Nanobody design trials against an Archaeoglobus nucleotidyltransferase domain protein

The target was a nucleotidyltransferase domain-containing protein from Archaeoglobus sp., possibly just one domain of it.

Target sequence: MTTDVRAHTVDESEREKIVKKLTEVLRGKEEVIFAYLHGSFLTGNFRDVDVAVYLTESKDVSYELNLEVELKEILKLPVDVRILNSAPLSFRFNVIKNGLILFSRDERARSEFESKTISEYHDFAYFRKRYRREALGI

Starting nanobody, numbered sequentially along the chain: EVQLVESGGGVVQPGGSLRLSCVASRISISFSNMAWYRQTPGNQRDWLATIYIAGDTNYADSVKGRFTVSRDNAKNTVYLQMNSLRPEDTALYYCRDDFRDYWGQGTLVTVSS

A model of the two together, with the target as the first chain:
């Protein structure tokens, strides 16, 4: 259930300031190996600033909620935080495909994460497409 | 039309230096990660370096310590300072806007005696 939050619009200069501040906060957290910005903030009007983080080790939803509160206080904008380590495959793929990498402490780890996600997605998509064709005739 | 235009390529002796420039038009690079790639005949483009929006940088192992990427957002320009050049650095060098997926036309660097 989404919160009914008004869409925001910012100019390019303000968008850059938001990204720089977001990056500064996340980079200050040693457990964050790399992070993406994704969602409608990148392309236009937005309700939330959508952030995906990859951590040194997976953490529970309380980490996401605490970070959302901190970032909202700093940015004065609603923030949605997702941990990538155990996120659903289609979410991970969407973030890689459409997201903007903010920073990375370990490019080898990030490259491996992206390659694995893309490979898994292709395998999954292939099975879905073949099933639809063979079983459903579409 | 969005354009990325590389310049600064040329012929240089081994051990020499070159500074490449990439000037963007009709987009601002301020809200993008900018990258340099290079390509030799018959091969895929190789990633070399990225400069992120906030100023962080990452480099391929093959160029780390020799190449430096930087940006001047006021001039809408990205630079690649290349030092200690080797014959194997001979390639066509491309600038890329990694977020919007725009590519430049490339500038040729030749390193030979």
């Amino acid at each position: 259930m989404t919160t009914d939050v008004r869409a925001h619009t910012v100019d390019e200069s303000e968008r850059e300031k938001i990204v720089k501040k977001l990056t500064e906060v996340l980079r200050g957290k040693e457990e964050v190996i790399f992070a993406y910005l994704h969602g409608s903030f990148l392309t236009g009007n937005f309700r939330d600033v959508d952030v995906a983080v990859y951590l040194t080790e997976s953490k529970d939803v309380s980490y996401e909620l605490n970070l959302e509160v901190e970032l909202k206080e700093i940015l004065k904008l609603p923030v949605d935080v997702r941990i990538l380590n155990s996120a659903p495959l289609s979410f991970r793929f969407n973030v890689i495909k459409n997201g903007l990498i903010l920073f990375s402490r370990d490019e080898r780890a990030r490259s491996e994460f992206e390659s694995k996600t893309i490979s898994e997605y292709h395998d999954f998509a292939y099975f879905r497409k073949r099933y639809r064709r063979e079983a459903l005739g579409i | 039309e969005v354009q990325l235009v590389e310049s600064g390529g040329g012929v240089v002796q081994p051990g020499g230096s070159l500074r490449l420039s990439c000037v963007a038009s009709r987009i601002s690079i301020s809200f993008s990660n900018m990258a340099w790639y290079r390509q030799t005949p018959g091969n895929q483009r190789d990633w070399l370096a990225t400069i992120y929006i906030a100023g962080d940088t990452n480099y391929a192992d093959s160029v780390k310590g020799r190449f430096t990427v930087s940006r001047d957002n006021a001039k809408n320009t990205v630079y690649l300072q290349m030092n200690s050049l080797r014959p194997e650095d001979t390639a066509l060098y491309y600038c890329r806007d990694d977020f919007r997926d725009y590519w430049g036309q490339g500038t040729l660097v030749t390193v030979s005696s």

All structures and outcomes here are model predictions, and none has been checked by experiment.

Trial 1. Scored the F99→L variant; the predicted verdict was strongly detrimental. The binder's F99, in CDR3, had rested against target L42 and L100, and with leucine there the model could not place the nanobody with confidence. Leucine is still hydrophobic, so what this patch missed was probably the size or flat face of the ring. The starting design was kept.

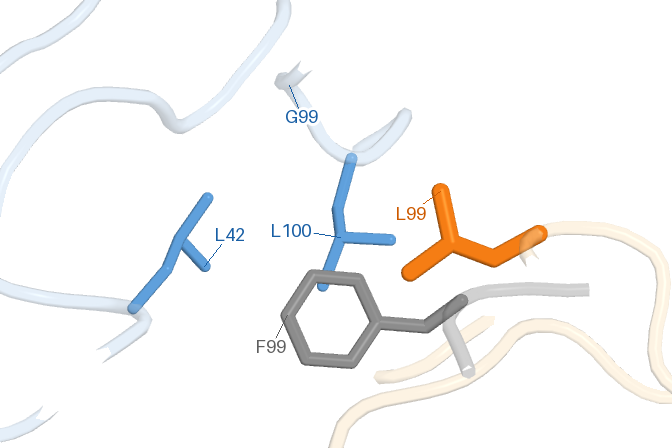
F99→L near target L42, G99 and L100, with the old side chain in gray, the new one in orange and target residues in blue. In every panel, a dashed line is a polar contact in that particular model; some don't hold up in repeat predictions, and the text doesn't count them.

Trial 2. Binding was evaluated for F99→W, which was predicted to help. Tryptophan covered the same two target leucines. Elsewhere, binder F31 reached target L100, binder Y52 reached target L102 and binder D56 reached target F103, while binder S28 lost its hydrogen bond to target E12. The larger ring may have seated the nanobody more snugly across the nonpolar surface. This became the best design so far.

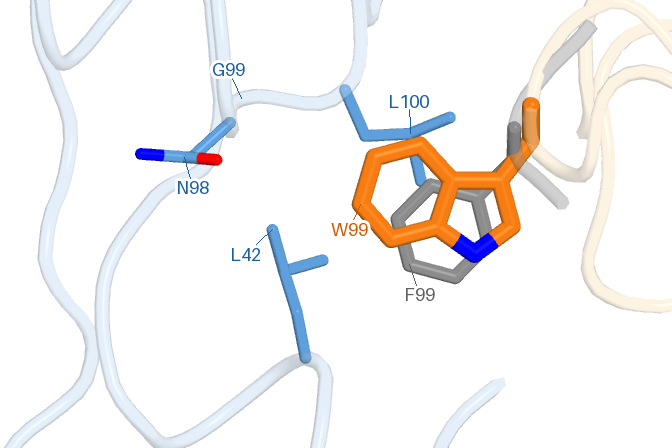
F99→W beside target L42, N98, G99 and L100.

Trial 3. Logged S28→R + D56→Y. Predicted affinity for the target improved. In CDR1, the arginine only grazed target E12, as the serine had. In CDR2, D56 gave up a salt bridge to target R27 and contact with F103, and the tyrosine lay against T23 and R27 on the target helix. Binder N58 also gained a hydrogen bond to target E107. An aromatic ring can pack well along an arginine, so Y56 looked the likelier contributor, but neither change was tried alone. Both were carried forward.

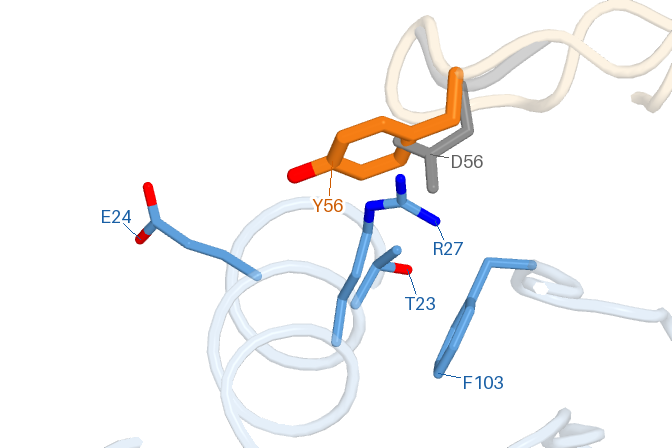
D56→Y with target T23, E24, R27 and F103.

Trial 4. Scored the F31→M + I53→V + D98→N variant; the predicted effect was inconsequential. In CDR1, methionine kept the phenylalanine's contacts with target R15, E16 and V19 but not those with L42 and L100. In CDR2, valine touched target V19 and L100 just as isoleucine had. Binder position 98, in CDR3, had no lasting contact either way. Binder N73 gained a hydrogen bond to target E16 while binder N58 lost one to target E107, so gains and losses may have cancelled. None of these changes was kept.

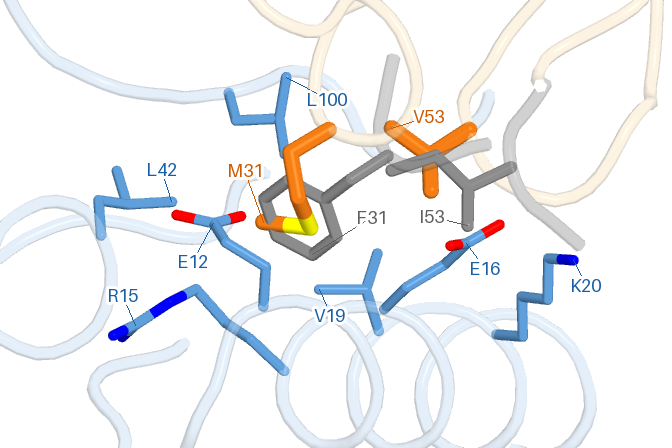
F31→M + I53→V among target R15, E16, V19, L42 and L100.

Trial 5. Binding was evaluated for F31→D, which hurt it in the prediction. The binder's phenylalanine had packed against target R15, E16, V19, L42 and L100. Aspartate lost all of that and put a negative charge near target E12. Lost packing and charge repulsion were both plausible causes, and the change was dropped.

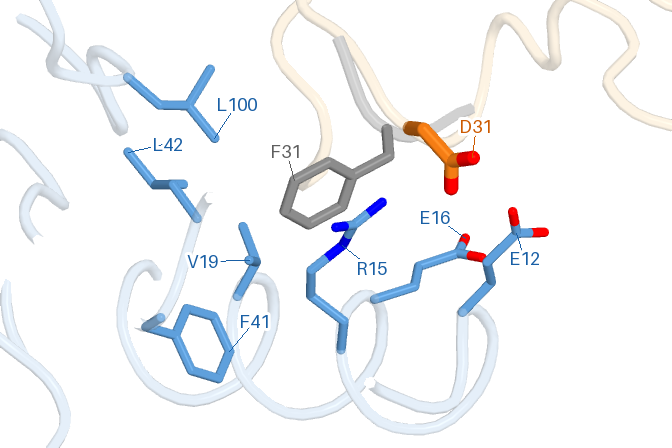
F31→D with target E12, R15, E16, V19, L42 and L100.

Trial 6. Logged Y52→D + A54→Q. Predicted affinity worsened sharply, and no reliable binding arrangement emerged. In CDR2, Y52 had lain along the target strand at I101, L102 and F103 and hydrogen bonded to E107, while A54 had sat against target K20 and T23. Aspartate could hardly replace that ring and might repel E107, and glutamine may have been too long for the alanine's space. The two effects could not be separated, and neither change was kept.

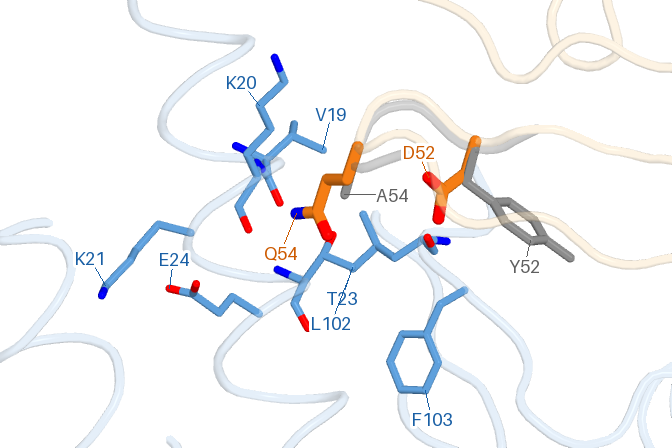
Y52→D + A54→Q laid onto the earlier design's pose, near target K20, T23, L102 and F103.

Trial 7. Scored the F31→M + S32→T + I53→V variant; the predicted verdict was beneficial. Binder M31 again packed against target R15, E16 and V19, and binder V53 held V19 but let go of L100. In CDR1, T32 brushed target L100, where serine had made no regular contact. Binder W99 gained hydrogen bonds to the backbone of target N98 and G99, which may explain the improvement. Compared with trial 4, this variant both added S32→T and lacked D98→N, so the threonine could not take sole credit. All three changes went into the best design so far.

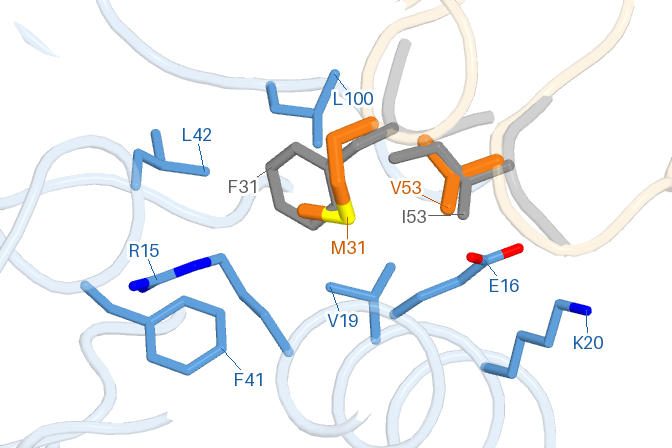
F31→M + I53→V beside target R15, E16, V19, L42 and L100.

Trial 8. Binding was evaluated for Y56→Q + N58→R, which was predicted to hurt it badly. Glutamine only skimmed target R27, F103 and S104, where tyrosine had packed against T23 and R27. In CDR2, N58 had hydrogen bonded to target E107 and the backbone of S104; arginine still touched E107 but made neither bond, and formed no salt bridge. The nanobody shifted, and its Y52 came off target L102 and F103. New contacts from binder S30 to target E16 and binder V53 to target L100 apparently did not compensate. The pair was discarded.

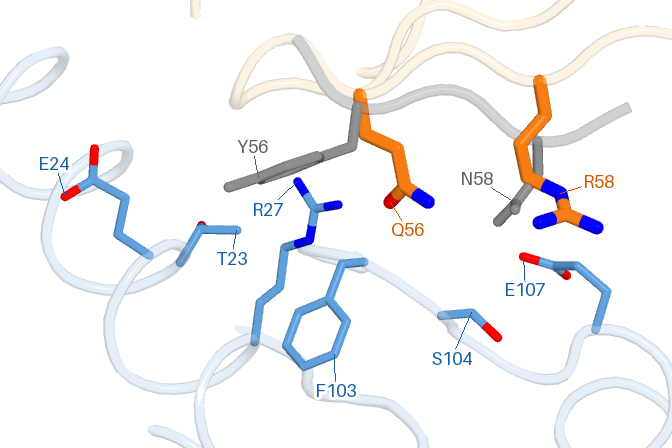
Y56→Q + N58→R with target T23, R27, F103, S104 and E107.

Trial 9. Logged M31→F + T57→A + W99→F. Computed affinity worsened. Binder F31 packed against target R15, V19, F41 and L42, and binder position 57, in CDR2, stayed clear of the target. Binder F99 touched target L42, G99 and L100, but without tryptophan's ring NH the backbone hydrogen bonds to N98 and G99 disappeared. That loss agreed with trial 2, although the other two changes may have contributed. The best design so far stayed as it was.

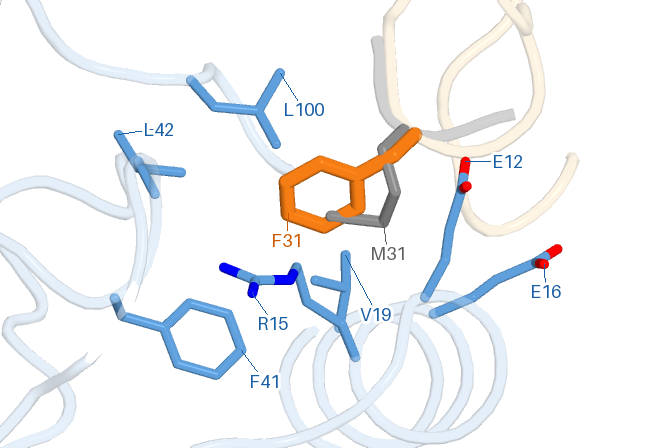
M31→F near target R15, E16, V19, F41 and L42.

Trial 10. Scored the N33→Q variant; the predicted verdict was strongly detrimental. The binder's N33, in CDR1, had hydrogen bonded to the backbone of target I101, whereas glutamine merely leaned on that residue. A backbone partner has little freedom to move, so one extra methylene probably carried the amide out of bonding position. N33 was retained.

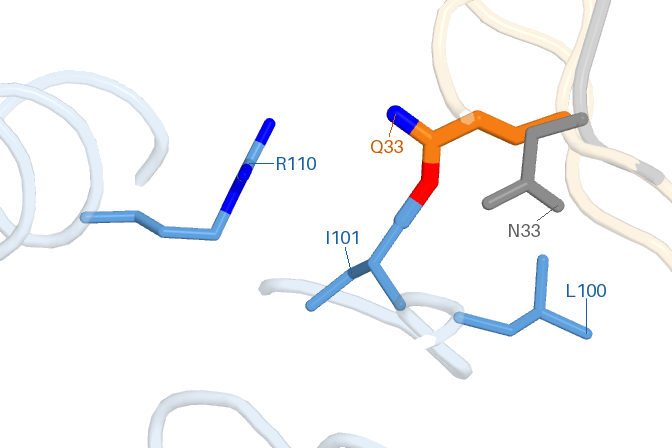
N33→Q with target L100, I101 and R110.

Trial 11. Binding was evaluated for S30→Y + M31→R + A54→G, which was predicted to hurt it substantially. In CDR1, Y30 packed against target E12, where serine had only grazed E16. Binder R31 formed a salt bridge with target E12, but sat near the like charge of R15 and gave up methionine's packing. Glycine, lacking alanine's methyl, made only faint contact with target V19, K20 and T23. Binder V53 and W99 gained packing on target L100 and G99 respectively, and binder N58 lost its packing on target E107. The salt bridge seemed a poor trade for close nonpolar contact, and the set was dropped.

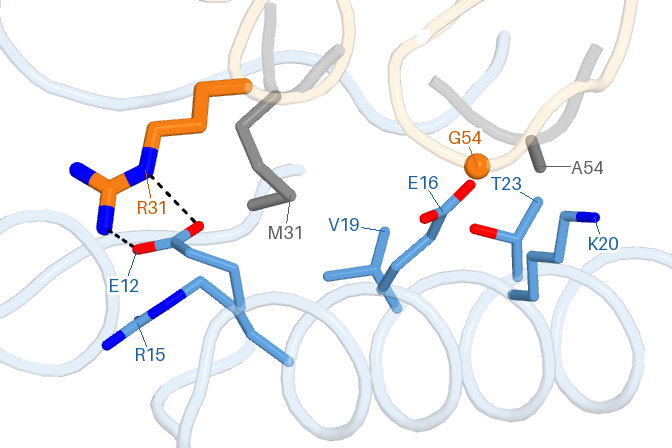
M31→R + A54→G among target E12, R15, E16, V19, K20 and T23.

Trial 12. Logged S30→Y alone. Predicted affinity was roughly maintained. The binder's tyrosine packed against target E16, which serine had scarcely reached, but the added contact brought no clear benefit. This suggested that the loss in trial 11 came mainly from M31→R, A54→G or both. S30 stayed.

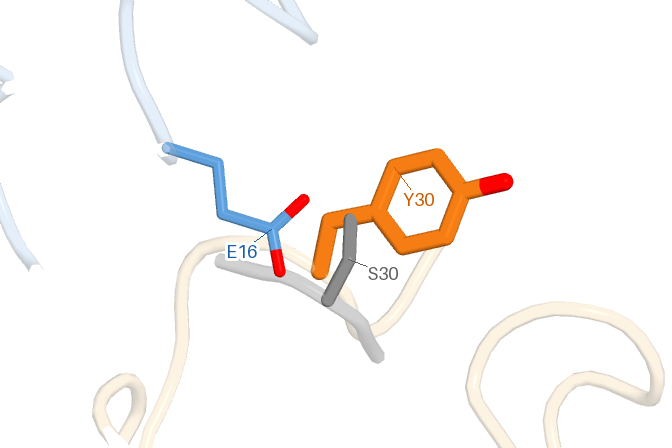
S30→Y next to target E16.

Trial 13. Scored the Y52→H + N58→H variant; the predicted verdict was severely detrimental, with no dependable placement on the target. Binder Y52 and N58 had both hydrogen bonded to target E107, with Y52 also covering I101 through F103 and N58 bonding to the S104 backbone. Histidine can form hydrogen bonds, but it is shorter than tyrosine and bulkier than asparagine, so it may have fitted neither role. Both original residues were kept.

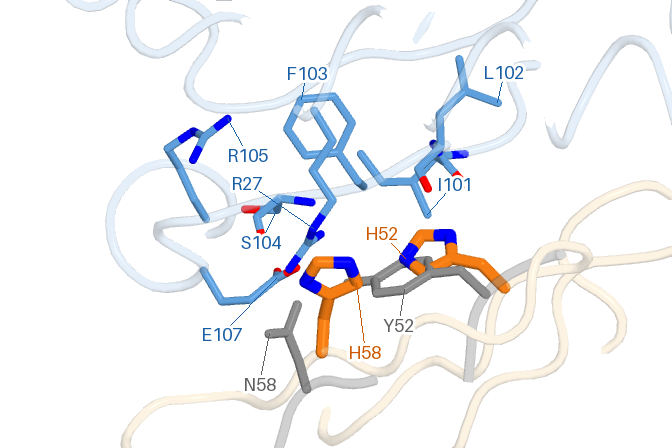
Y52→H + N58→H near target I101, L102, F103, S104 and E107.

Trial 14. Binding was evaluated for Y52→N + N58→K, which hurt it greatly in the prediction. Again the model could not settle on a bound position. Asparagine lacked the ring that had covered the target strand, and lysine's positive charge, though it might suit target E107, did not rescue the pair. Shape and hydrogen bond geometry seemed to matter more than charge here, but positions 52 and 58 were never changed singly. Neither change was carried forward.

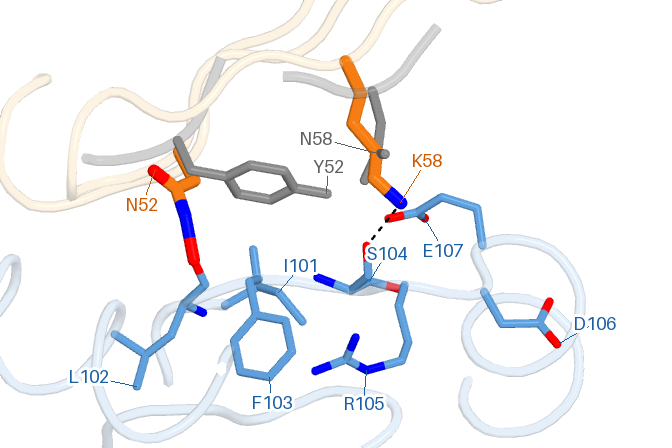
Y52→N + N58→K near target I101, L102, F103, S104 and E107.

Trial 15. Logged Y56→E. Modelled affinity worsened sharply. The binder's glutamate formed a salt bridge with target R27 but lost the tyrosine's packing on T23 and R27. Binder Y52 came off target L102, and binder A54 off target K20. New contacts from binder R28 and S30 to target E16, and from binder V53 to target L100, did not make up for it. As a single change, this was the clearest sign that the site preferred a ring to a complementary charge, perhaps because exposed salt bridges compete with water. Y56 stayed.

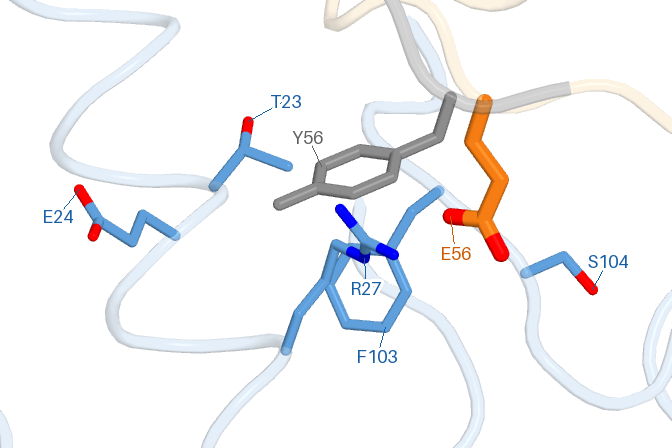
Y56→E with target T23, E24, R27, F103 and S104.

Trial 16. Scored the R28→N + N33→K variant; the predicted verdict was strongly detrimental, and no trustworthy complex was obtained. Binder R28 had only brushed target E12, whereas binder N33 had supplied the hydrogen bond to the target's I101 backbone. Given trial 10, the long, charged lysine was the likelier cause, though it was not isolated. The pair was dropped.

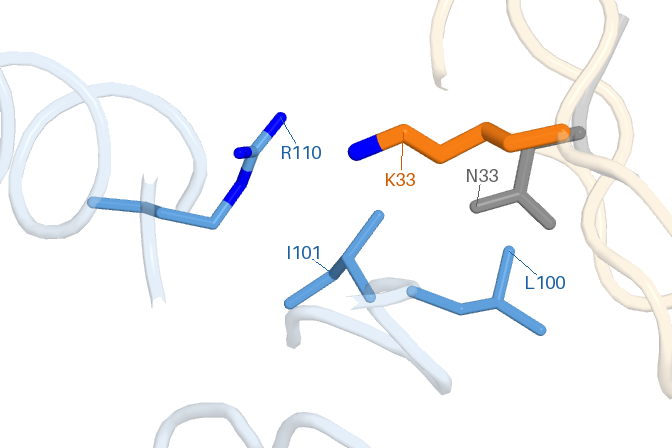
N33→K laid onto the earlier design's pose, near target L100, I101 and R110.

The best design overall came from trial 7 and carried S28→R + F31→M + S32→T + I53→V + D56→Y + F99→W. It was predicted to bind far better than the starting nanobody, with a confidently modelled interface.

Final sequence: EVQLVESGGGVVQPGGSLRLSCVASRIRISMTNMAWYRQTPGNQRDWLATIYVAGYTNYADSVKGRFTVSRDNAKNTVYLQMNSLRPEDTALYYCRDDWRDYWGQGTLVTVSS

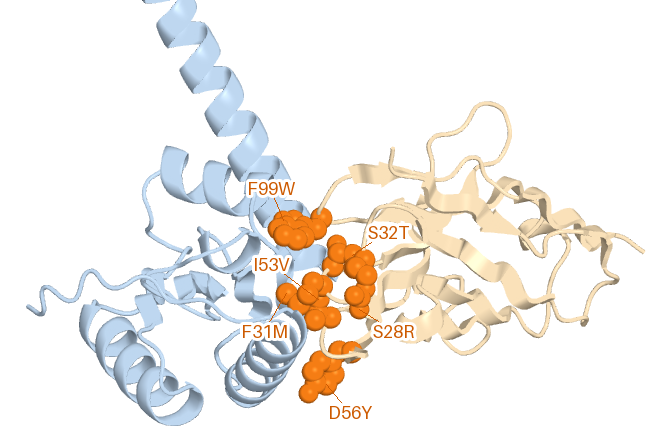
The final complex, with the target in pale blue, the binder in pale orange and side chains that differ from the start as orange spheres.

Along the target's strand from L100 to S104, the predictions favored precisely sized binder side chains: N33 bonding to the I101 backbone, Y52 covering I101 through F103 and bonding to E107, and N58 bonding to E107 and the S104 backbone. Every variant that altered one of these three fared far worse. At binder position 99 they favored tryptophan, which covered target L42 and L100 and could bond to the neighboring backbone.

Along the target's helix from R15 to R27, the predictions favored uncharged packing from the binder: methionine or phenylalanine at 31, valine or isoleucine at 53, a small alanine at 54 and tyrosine at 56. Binder positions 28 and 30 appeared to matter less. The predictions argued against shrinking the aromatic residues, lengthening N33, and trading packing for charge at 31 or 56, even when that charge formed a salt bridge.